Mutating an antibody Fv against a Sphingobacterium lipocalin-like protein

The target is a lipocalin-like protein from Sphingobacterium: MKKTIFNLFVLILTFSMVGCKKDQISDKPISERILGKWTFVSQATETLEPPNPPKVKTKPGETGDYIDFRQDGIIYYVINSSDERQDDYKLNGAEIDIDGGTYTIIELTETSFIMRSIEQEDDITYTTTITLRK

The starting Fv, numbered sequentially along each chain: VH: QVQLVQSGAEVKKPGSSVKVSCKASGYTFRNFDIHWVRQAPGQGLEWIGWIYPEDDETEYNEKFKGKATITADESTNTAYMELSSLRSEDTAVYYCARFDGVEDESYWGQGTLVTVSS VL: DIQMTQSPSTLSASVGDRVTITCRSSQSLQRKNGDDVLEWYQQKPGKAPKLLIYKASNLQSGVPARFSGSGSGTEFTLTISSLQPDDFATYYCFQSYNRTYTFGQGTKVEVK

A model of the two together, with the target as the first chain:
Amino acid sequence: MKKTIFNLFVLILTFSMVGCKKDQISDKPISERILGKWTFVSQATETLEPPNPPKVKTKPGETGDYIDFRQDGIIYYVINSSDERQDDYKLNGAEIDIDGGTYTIIELTETSFIMRSIEQEDDITYTTTITLRK
Amino acid sequence: QVQLVQSGAEVKKPGSSVKVSCKASGYTFRNFDIHWVRQAPGQGLEWIGWIYPEDDETEYNEKFKGKATITADESTNTAYMELSSLRSEDTAVYYCARFDGVEDESYWGQGTLVTVSS
Amino acid sequence: DIQMTQSPSTLSASVGDRVTITCRSSQSLQRKNGDDVLEWYQQKPGKAPKLLIYKASNLQSGVPARFSGSGSGTEFTLTISSLQPDDFATYYCFQSYNRTYTFGQGTKVEVK
Repeated sequence: MKKTIFNLFVLILTFSMVGCKKDQISDKPISERILGKWTFVSQATETLEPPNPPKVKTKPGETGDYIDFRQDGIIYYVINSSDERQDDYKLNGAEIDIDGGTYTIIELTETSFIMRSIEQEDDITYTTTITLRK
Repeated sequence: QVQLVQSGAEVKKPGSSVKVSCKASGYTFRNFDIHWVRQAPGQGLEWIGWIYPEDDETEYNEKFKGKATITADESTNTAYMELSSLRSEDTAVYYCARFDGVEDESYWGQGTLVTVSS
Repeated sequence: DIQMTQSPSTLSASVGDRVTITCRSSQSLQRKNGDDVLEWYQQKPGKAPKLLIYKASNLQSGVPARFSGSGSGTEFTLTISSLQPDDFATYYCFQSYNRTYTFGQGTKVEVK
């Protein structure tokens, strides 16, 4: 069954934009706005291999899952109820490099943080969308 | 503008304690570590420790464990460092600082002179 | 804890001299992403330190181009290509590689 990242993204955006006073766009730099402990909501992976239709697999976050962006350039994270792990991150404009993967910031408000990576191997395109909330 | 403004100079007797404050402004206080650094007269810089105000996590230089206690108050955007059992060797200028390894910046308070004399 | 050792402790120089200061760490400061998390600070009497070089080799905004940083891993160098009167100061290397932070002992650059 195909899950469209666009539909999930639109639903999350409407919830964030319509119903929450906390959903403001700050005038602070992106490097400050990403800091802190973000709840891990989901990871959606779209696999596109023409001529096949796209396949979407979504991994929902578990209670207590998070990604904590710190000012020293390290993230501390718990995903799938694991022990806390860490990786280096680097911010270049609206792009975040984490352990060799590059993510583009798609949305960043006081309460919503969505980032996306697009990778291509041969004829297959992998699009990974990570959805975070505060 | 990011600013760190420290409390004024202190003159203390041996055996007493002192609490130095560092009031922060111009950024989201809870999401940056605040560091304390010592410089004795004519000597080099020594890192004391940091606090992360979001969860009060701290880390200390082993040399200052048991001597320095770092705290933070999110309601006033103020970090504190308390020095206990003061000795003449604790006479120094104490700085607070914010280091930013993502934007590659550092911000320093003006320094607080603590003088320990009988 | 990561130990940081600077040399020399004191350096006498004249305006126009090339000045080189070295800093050694007790372990590699290079993170997995390739960054060497090593900074150089300048301090003048009665003032807070001023950041000159970040991540070993990057010149901070507003710092004169005669300052440069080099090195990787455990060995780092600050170079002043042609010393100016404003450059007589004390210089510190600084590591922020992990959760504990360390300054080098400092190098005082003074007039010959």

All structures and binding effects here are predictions, not measurements, and may be mistaken.

1. For heavy-chain F32L, D33E and F99M with light-chain N33Q, computed binding was much weaker than for the starting design. Originally, heavy-chain F32 lay against target E32, L35 and Q71, heavy-chain D33 formed a salt bridge with target R70, and light-chain N33 rested on target D88. The mutant could not be placed reliably, so no single mutation could be blamed.

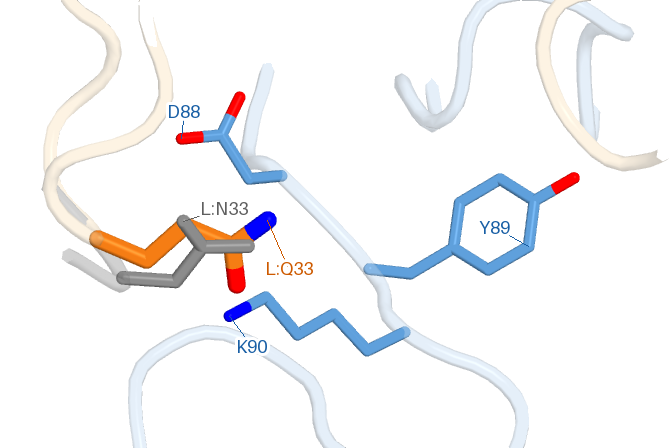
Light-chain N33Q near target D88, Y89 and K90, with the old side chain gray, the new one orange and target residues blue. Dashes in these pictures mark polar contacts in a single prediction; the description keeps to bonds found in a majority of the models.

2. Predicted affinity for the heavy-chain V102N mutant fell sharply. This CDR-H3 valine had nestled against target Q71, Y89 and L91 and made a backbone hydrogen bond with Q71. Asparagine hydrogen-bonded to Y89 but lost Q71 and L91, suggesting that the spot suits a small nonpolar side chain better than an amide.

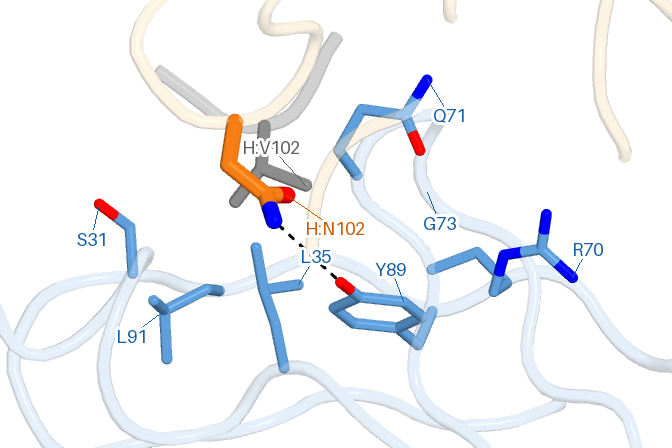
Heavy-chain V102N near target S31, Q71, Y89 and L91.

3. With heavy-chain F32L and G101H plus light-chain R99Y and Y101F, modelled binding went far down. Heavy-chain G101 had made a backbone hydrogen bond with target Q71, and light-chain R99 a hydrogen bond with target Y76. Those positions changed along with the F32 ring, and without a dependable structure their effects could not be separated.

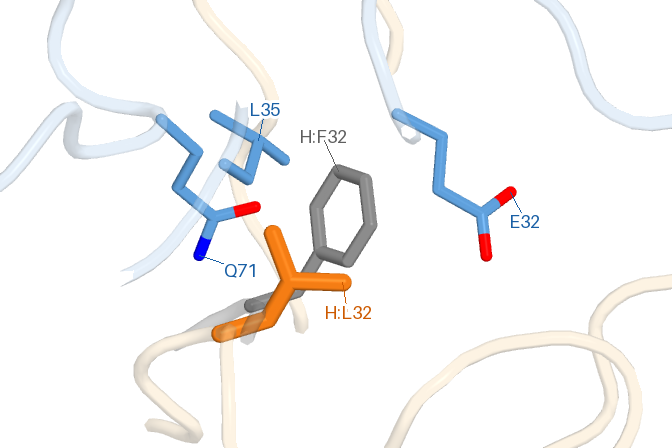
Heavy-chain F32L near target E32, L35 and Q71.

4. Judged against the starting design, heavy-chain Y52F greatly diminished predicted binding. The CDR-H2 tyrosine had leaned on target R70, and the mutant had no trustworthy placement. Phenylalanine lacks only the hydroxyl, so that group seemed important, although the starting contacts did not show why.

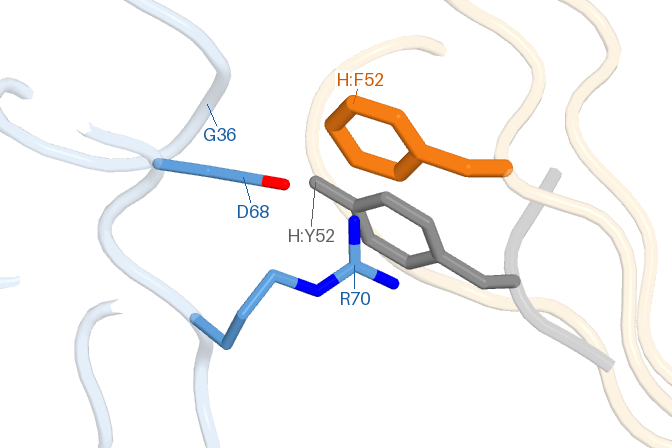
Heavy-chain Y52F near target G36, D68 and R70.

5. The mutant with heavy-chain D100W and G101I showed improved predicted binding. In CDR-H3, D100 had only grazed target Q71, whereas tryptophan spread across target S31, E32, L35 and Q71. Isoleucine kept the backbone bond to Q71 and added contact with target D72. Burying more surface probably helped, as might removing an acid near E32. Both mutations were carried forward.

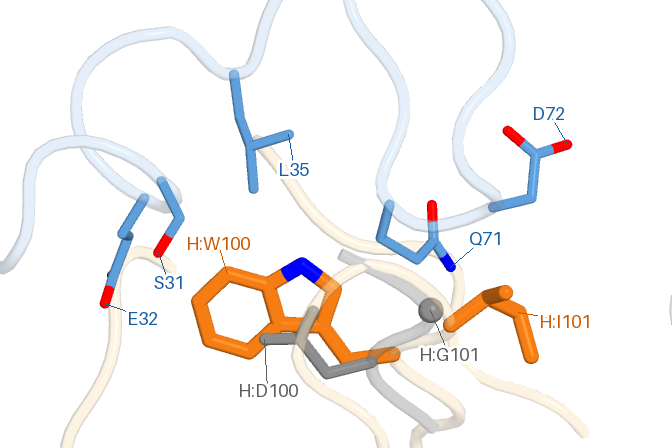
Heavy-chain D100W and G101I near target S31, E32, L35, Q71 and D72.

6. For heavy-chain D33N, computed binding was tighter. This CDR-H1 aspartate had formed a salt bridge with target R70 and a hydrogen bond with target Q71. The neutral asparagine hydrogen-bonded to R70 and simply rested against Q71. The contacts did not explain the gain, though shedding negative charge may suit this largely acidic site. The mutation was kept.

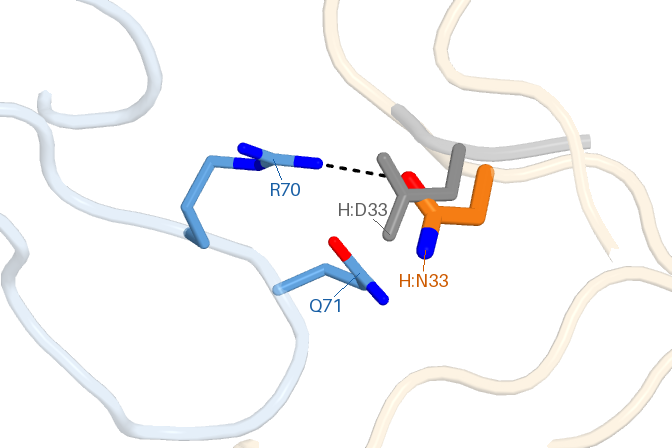
Heavy-chain D33N near target R70 and Q71.

7. Predicted affinity dropped steeply for heavy-chain F32W and F99Y with light-chain R31F and K32P. In the best design so far, light-chain R31 and K32 had formed salt bridges with target D87, D88 and D99. Removing both positive charges from CDR-L1 was a plausible cause, but the mutant's position was too uncertain to confirm it.

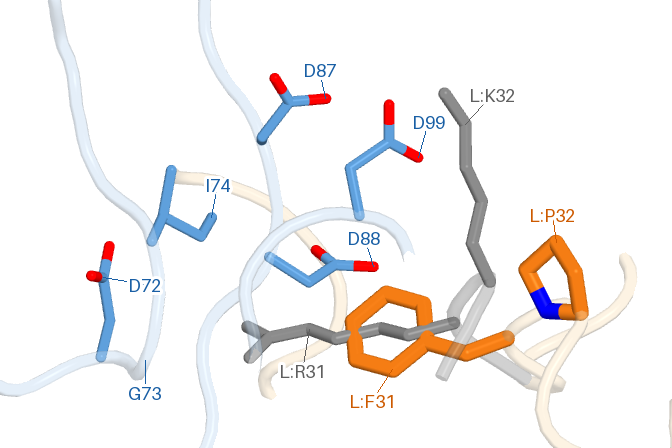
Light-chain R31F and K32P, overlaid on the earlier design's pose, near target D72, I74, D87, D88 and D99.

8. With heavy-chain W100S and I101Q plus light-chain K32N and Y101K, modelled binding declined severely. Serine removed the ring covering target S31, E32 and Q71, and asparagine removed the charge paired with target D87 and D99. Either could have mattered, as could the other mutations, and no reliable complex emerged.

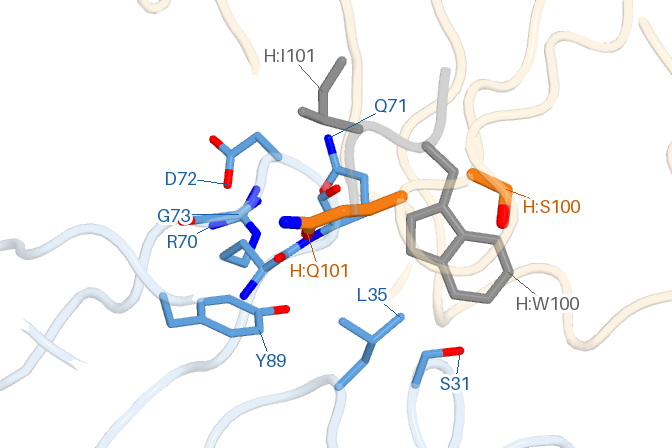
Heavy-chain I101Q and W100S, overlaid on the earlier design's pose, near target S31, L35, Q71 and D72.

9. Against the best design so far, heavy-chain I101K left predicted binding about the same. Like isoleucine, lysine bonded to target Q71 through its backbone and lay against target D72, with no salt bridge. Neighboring heavy-chain V102 lost its own bond to Q71. The position seemed to tolerate either side chain, and isoleucine stayed.

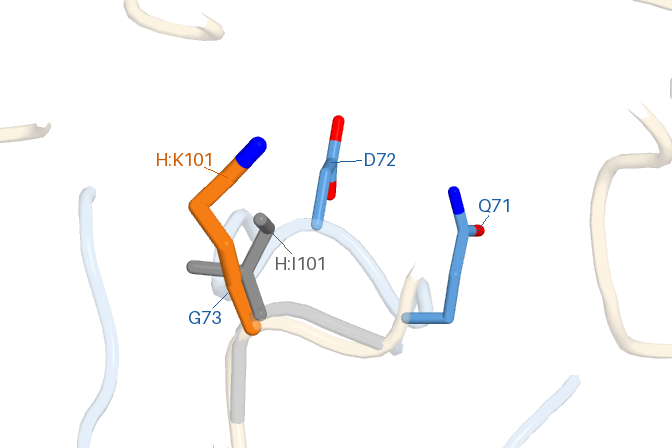
Heavy-chain I101K near target Q71, D72 and G73.

10. The mutant with heavy-chain E54S and E57D plus light-chain N33Y and Y97K showed stronger predicted binding. Light-chain N33 had touched only target K90 at this stage. Tyrosine lay across target D88, Y89, K90, D97 and I98 and hydrogen-bonded to the backbone of D99 and G100, making it the likeliest contributor, though it was never tested alone. Heavy-chain D57 preserved the salt bridge with target R70, while heavy-chain position 54 and light-chain position 97 stayed peripheral. Elsewhere, heavy-chain Y52 gained a hydrogen bond to target D68, and heavy-chain N33 lost its bond to R70. All four mutations were carried forward.

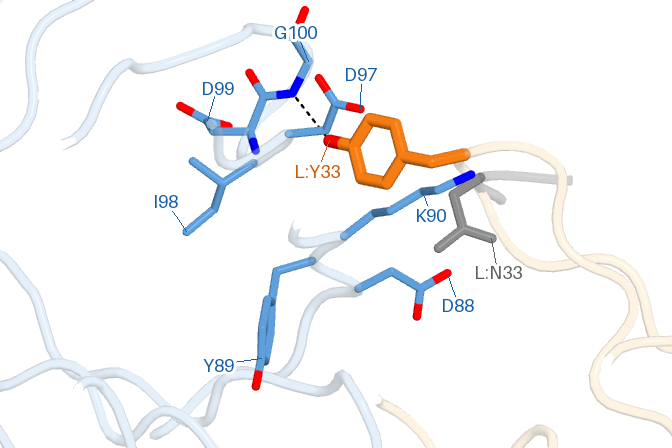
Light-chain N33Y near target D88, Y89, K90 and D97 to G100.

11. For heavy-chain Y52F with light-chain R99I, computed binding was far weaker. Phenylalanine still met target R70 but lost D68, and heavy-chain D57 lost its salt bridge with R70. Isoleucine in CDR-L3 removed a positive charge near R70, but also the hydrogen bond to target Y76. Y52F had already been costly alone, so the share of R99I was unclear.

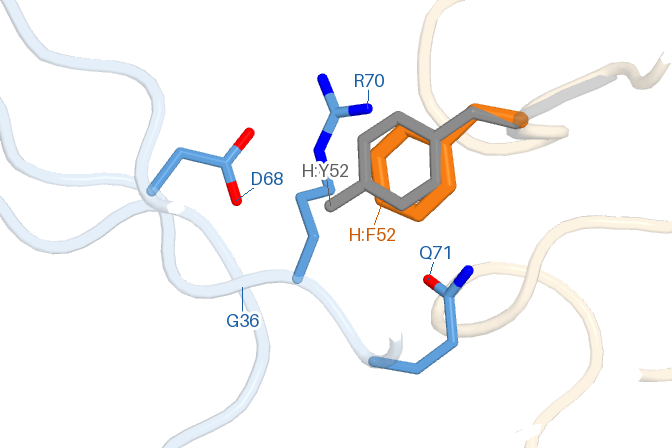
Heavy-chain Y52F near target D68, R70 and Q71.

12. Predicted affinity for the light-chain R31N mutant went down. Arginine had hydrogen-bonded to the backbone of target D72 and stretched along target I74 and D88. Asparagine only brushed D88, and neighboring light-chain K32 lost its backbone bond to that residue. The shorter, neutral side chain apparently could not span this acidic patch.

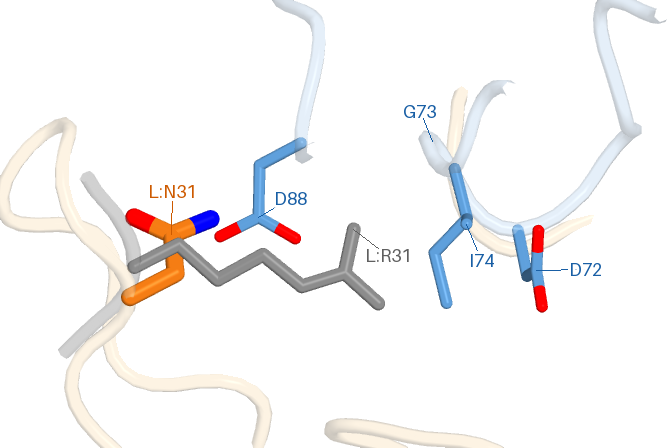
Light-chain R31N near target D72, I74 and D88.

13. With heavy-chain Y52N and light-chain R31E, modelled binding fell a long way. The first removed the ring lying on target D68 and R70, and the second put a negative charge where arginine had met target D72 and D88. Lost packing and repulsion were both plausible, but the mutant could not be positioned with confidence.

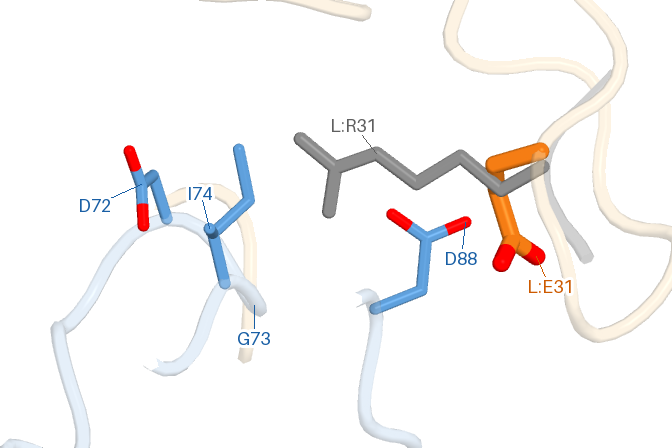
Light-chain R31E, overlaid on the earlier design's pose, near target D72, I74 and D88.

14. Relative to the best design so far, heavy-chain Y52F with light-chain R31N greatly reduced predicted binding. Asparagine made no lasting contact, and phenylalanine again kept target R70 but lost D68. The drop exceeded that of R31N alone, pointing once more to the tyrosine hydroxyl, probably through its bond to D68.

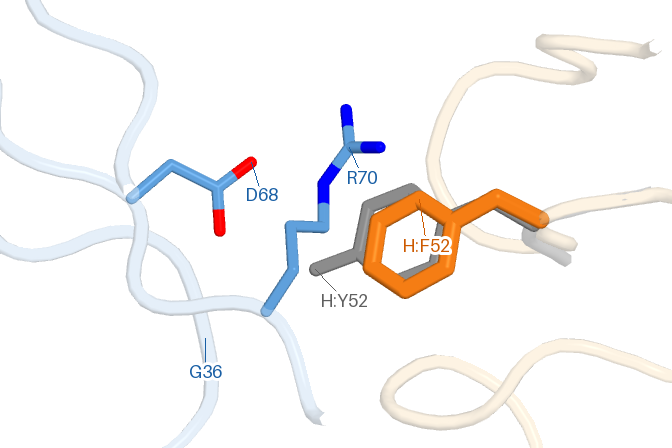
Heavy-chain Y52F near target G36, D68 and R70.

15. The mutant with heavy-chain F32W and light-chain R99K showed reduced predicted binding. Tryptophan touched the same target residues as phenylalanine, E32, L35 and Q71, while nearby heavy-chain T28 and N31 lost their contacts with target K28 and L35. Lysine lost the hydrogen bond to target Y76. Either the bulkier ring or the shorter basic side chain could have been responsible.

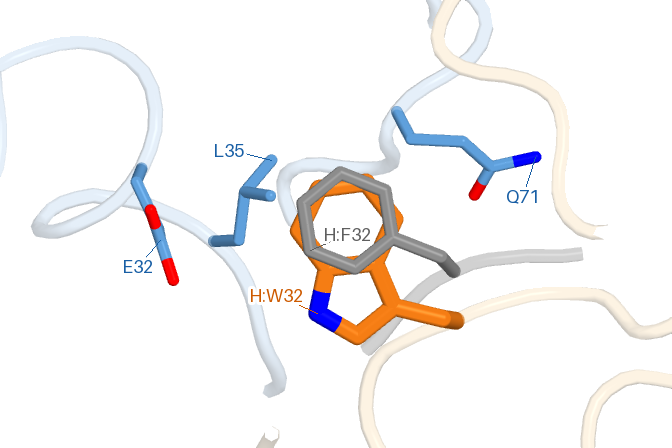
Heavy-chain F32W near target E32, L35 and Q71.

16. For heavy-chain T28R, F32L and N33A with light-chain R31Q, computed binding was much weaker. Heavy-chain T28 had hydrogen-bonded to target K28, so arginine there risked repulsion. The heavy-chain F32 ring and the light-chain R31 charge disappeared too. With no credible model of the complex, the cause remained open.

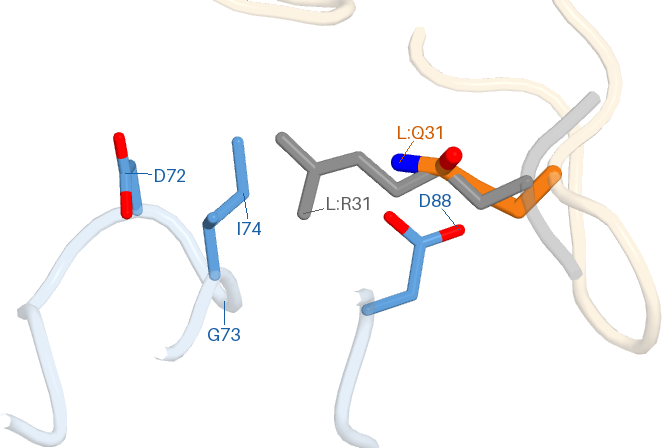
Light-chain R31Q, overlaid on the earlier design's pose, near target D72, I74 and D88.

17. Predicted affinity for the light-chain R31T mutant decreased. Like asparagine, threonine lost target D72 and I74 and scarcely reached D88, while light-chain K32 again lost its backbone bond to D88. This reinforced the inference that the position needs arginine's reach, its charge, or both.

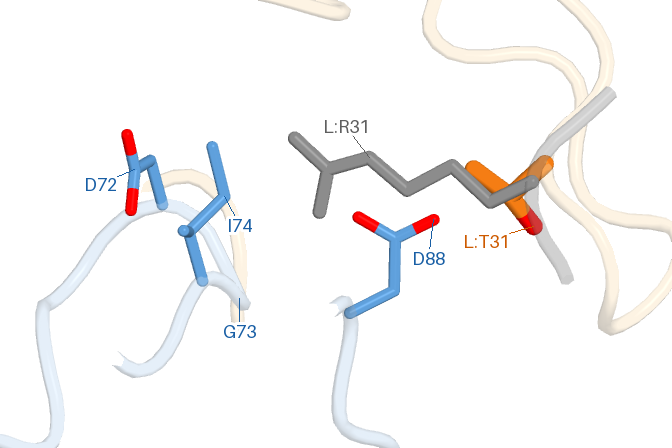
Light-chain R31T near target D72, I74 and D88.

The best design overall was mutant 10, with far better predicted binding than the start and a confidently modelled interface. It carried heavy-chain D33N, E54S, E57D, D100W and G101I, and light-chain N33Y and Y97K.

Its sequence: VH: QVQLVQSGAEVKKPGSSVKVSCKASGYTFRNFNIHWVRQAPGQGLEWIGWIYPSDDDTEYNEKFKGKATITADESTNTAYMELSSLRSEDTAVYYCARFWIVEDESYWGQGTLVTVSS VL: DIQMTQSPSTLSASVGDRVTITCRSSQSLQRKYGDDVLEWYQQKPGKAPKLLIYKASNLQSGVPARFSGSGSGTEFTLTISSLQPDDFATYYCFQSKNRTYTFGQGTKVEVK

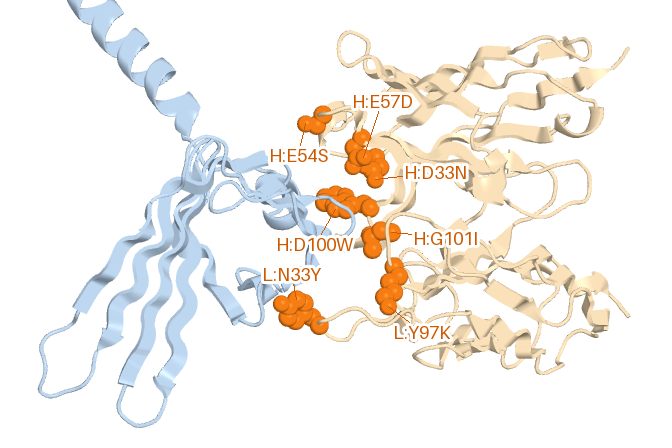
The whole final complex, with the target pale blue, the binder pale orange and side chains that differ from the start as orange spheres.

For this target, the predictions favor a heavy chain that surrounds target Q71, with phenylalanine at position 32, tryptophan at 100 and backbone hydrogen bonds from 101 and 102. Position 101 accepted isoleucine or lysine, while 102 preferred nonpolar valine to asparagine. Around target D68 and R70, they favor tyrosine at heavy-chain 52, neutral asparagine at 33 and an acid at 57 to pair with R70.

In the light chain, they favor long, basic side chains at 31 and 32 facing target D72, D87 and D88, and tyrosine at 33 covering the patch from D88 to K90 and D97 to G100. Light-chain D35 paired with target K90 and R99 bonded to target Y76, though neither was tested alone.

The clearest things to avoid, by these predictions, are removing the hydroxyl of heavy-chain Y52, putting asparagine at heavy-chain 102 and replacing light-chain R31 with a short, neutral residue. Replacements for heavy-chain F32 also fared poorly, but always alongside other mutations.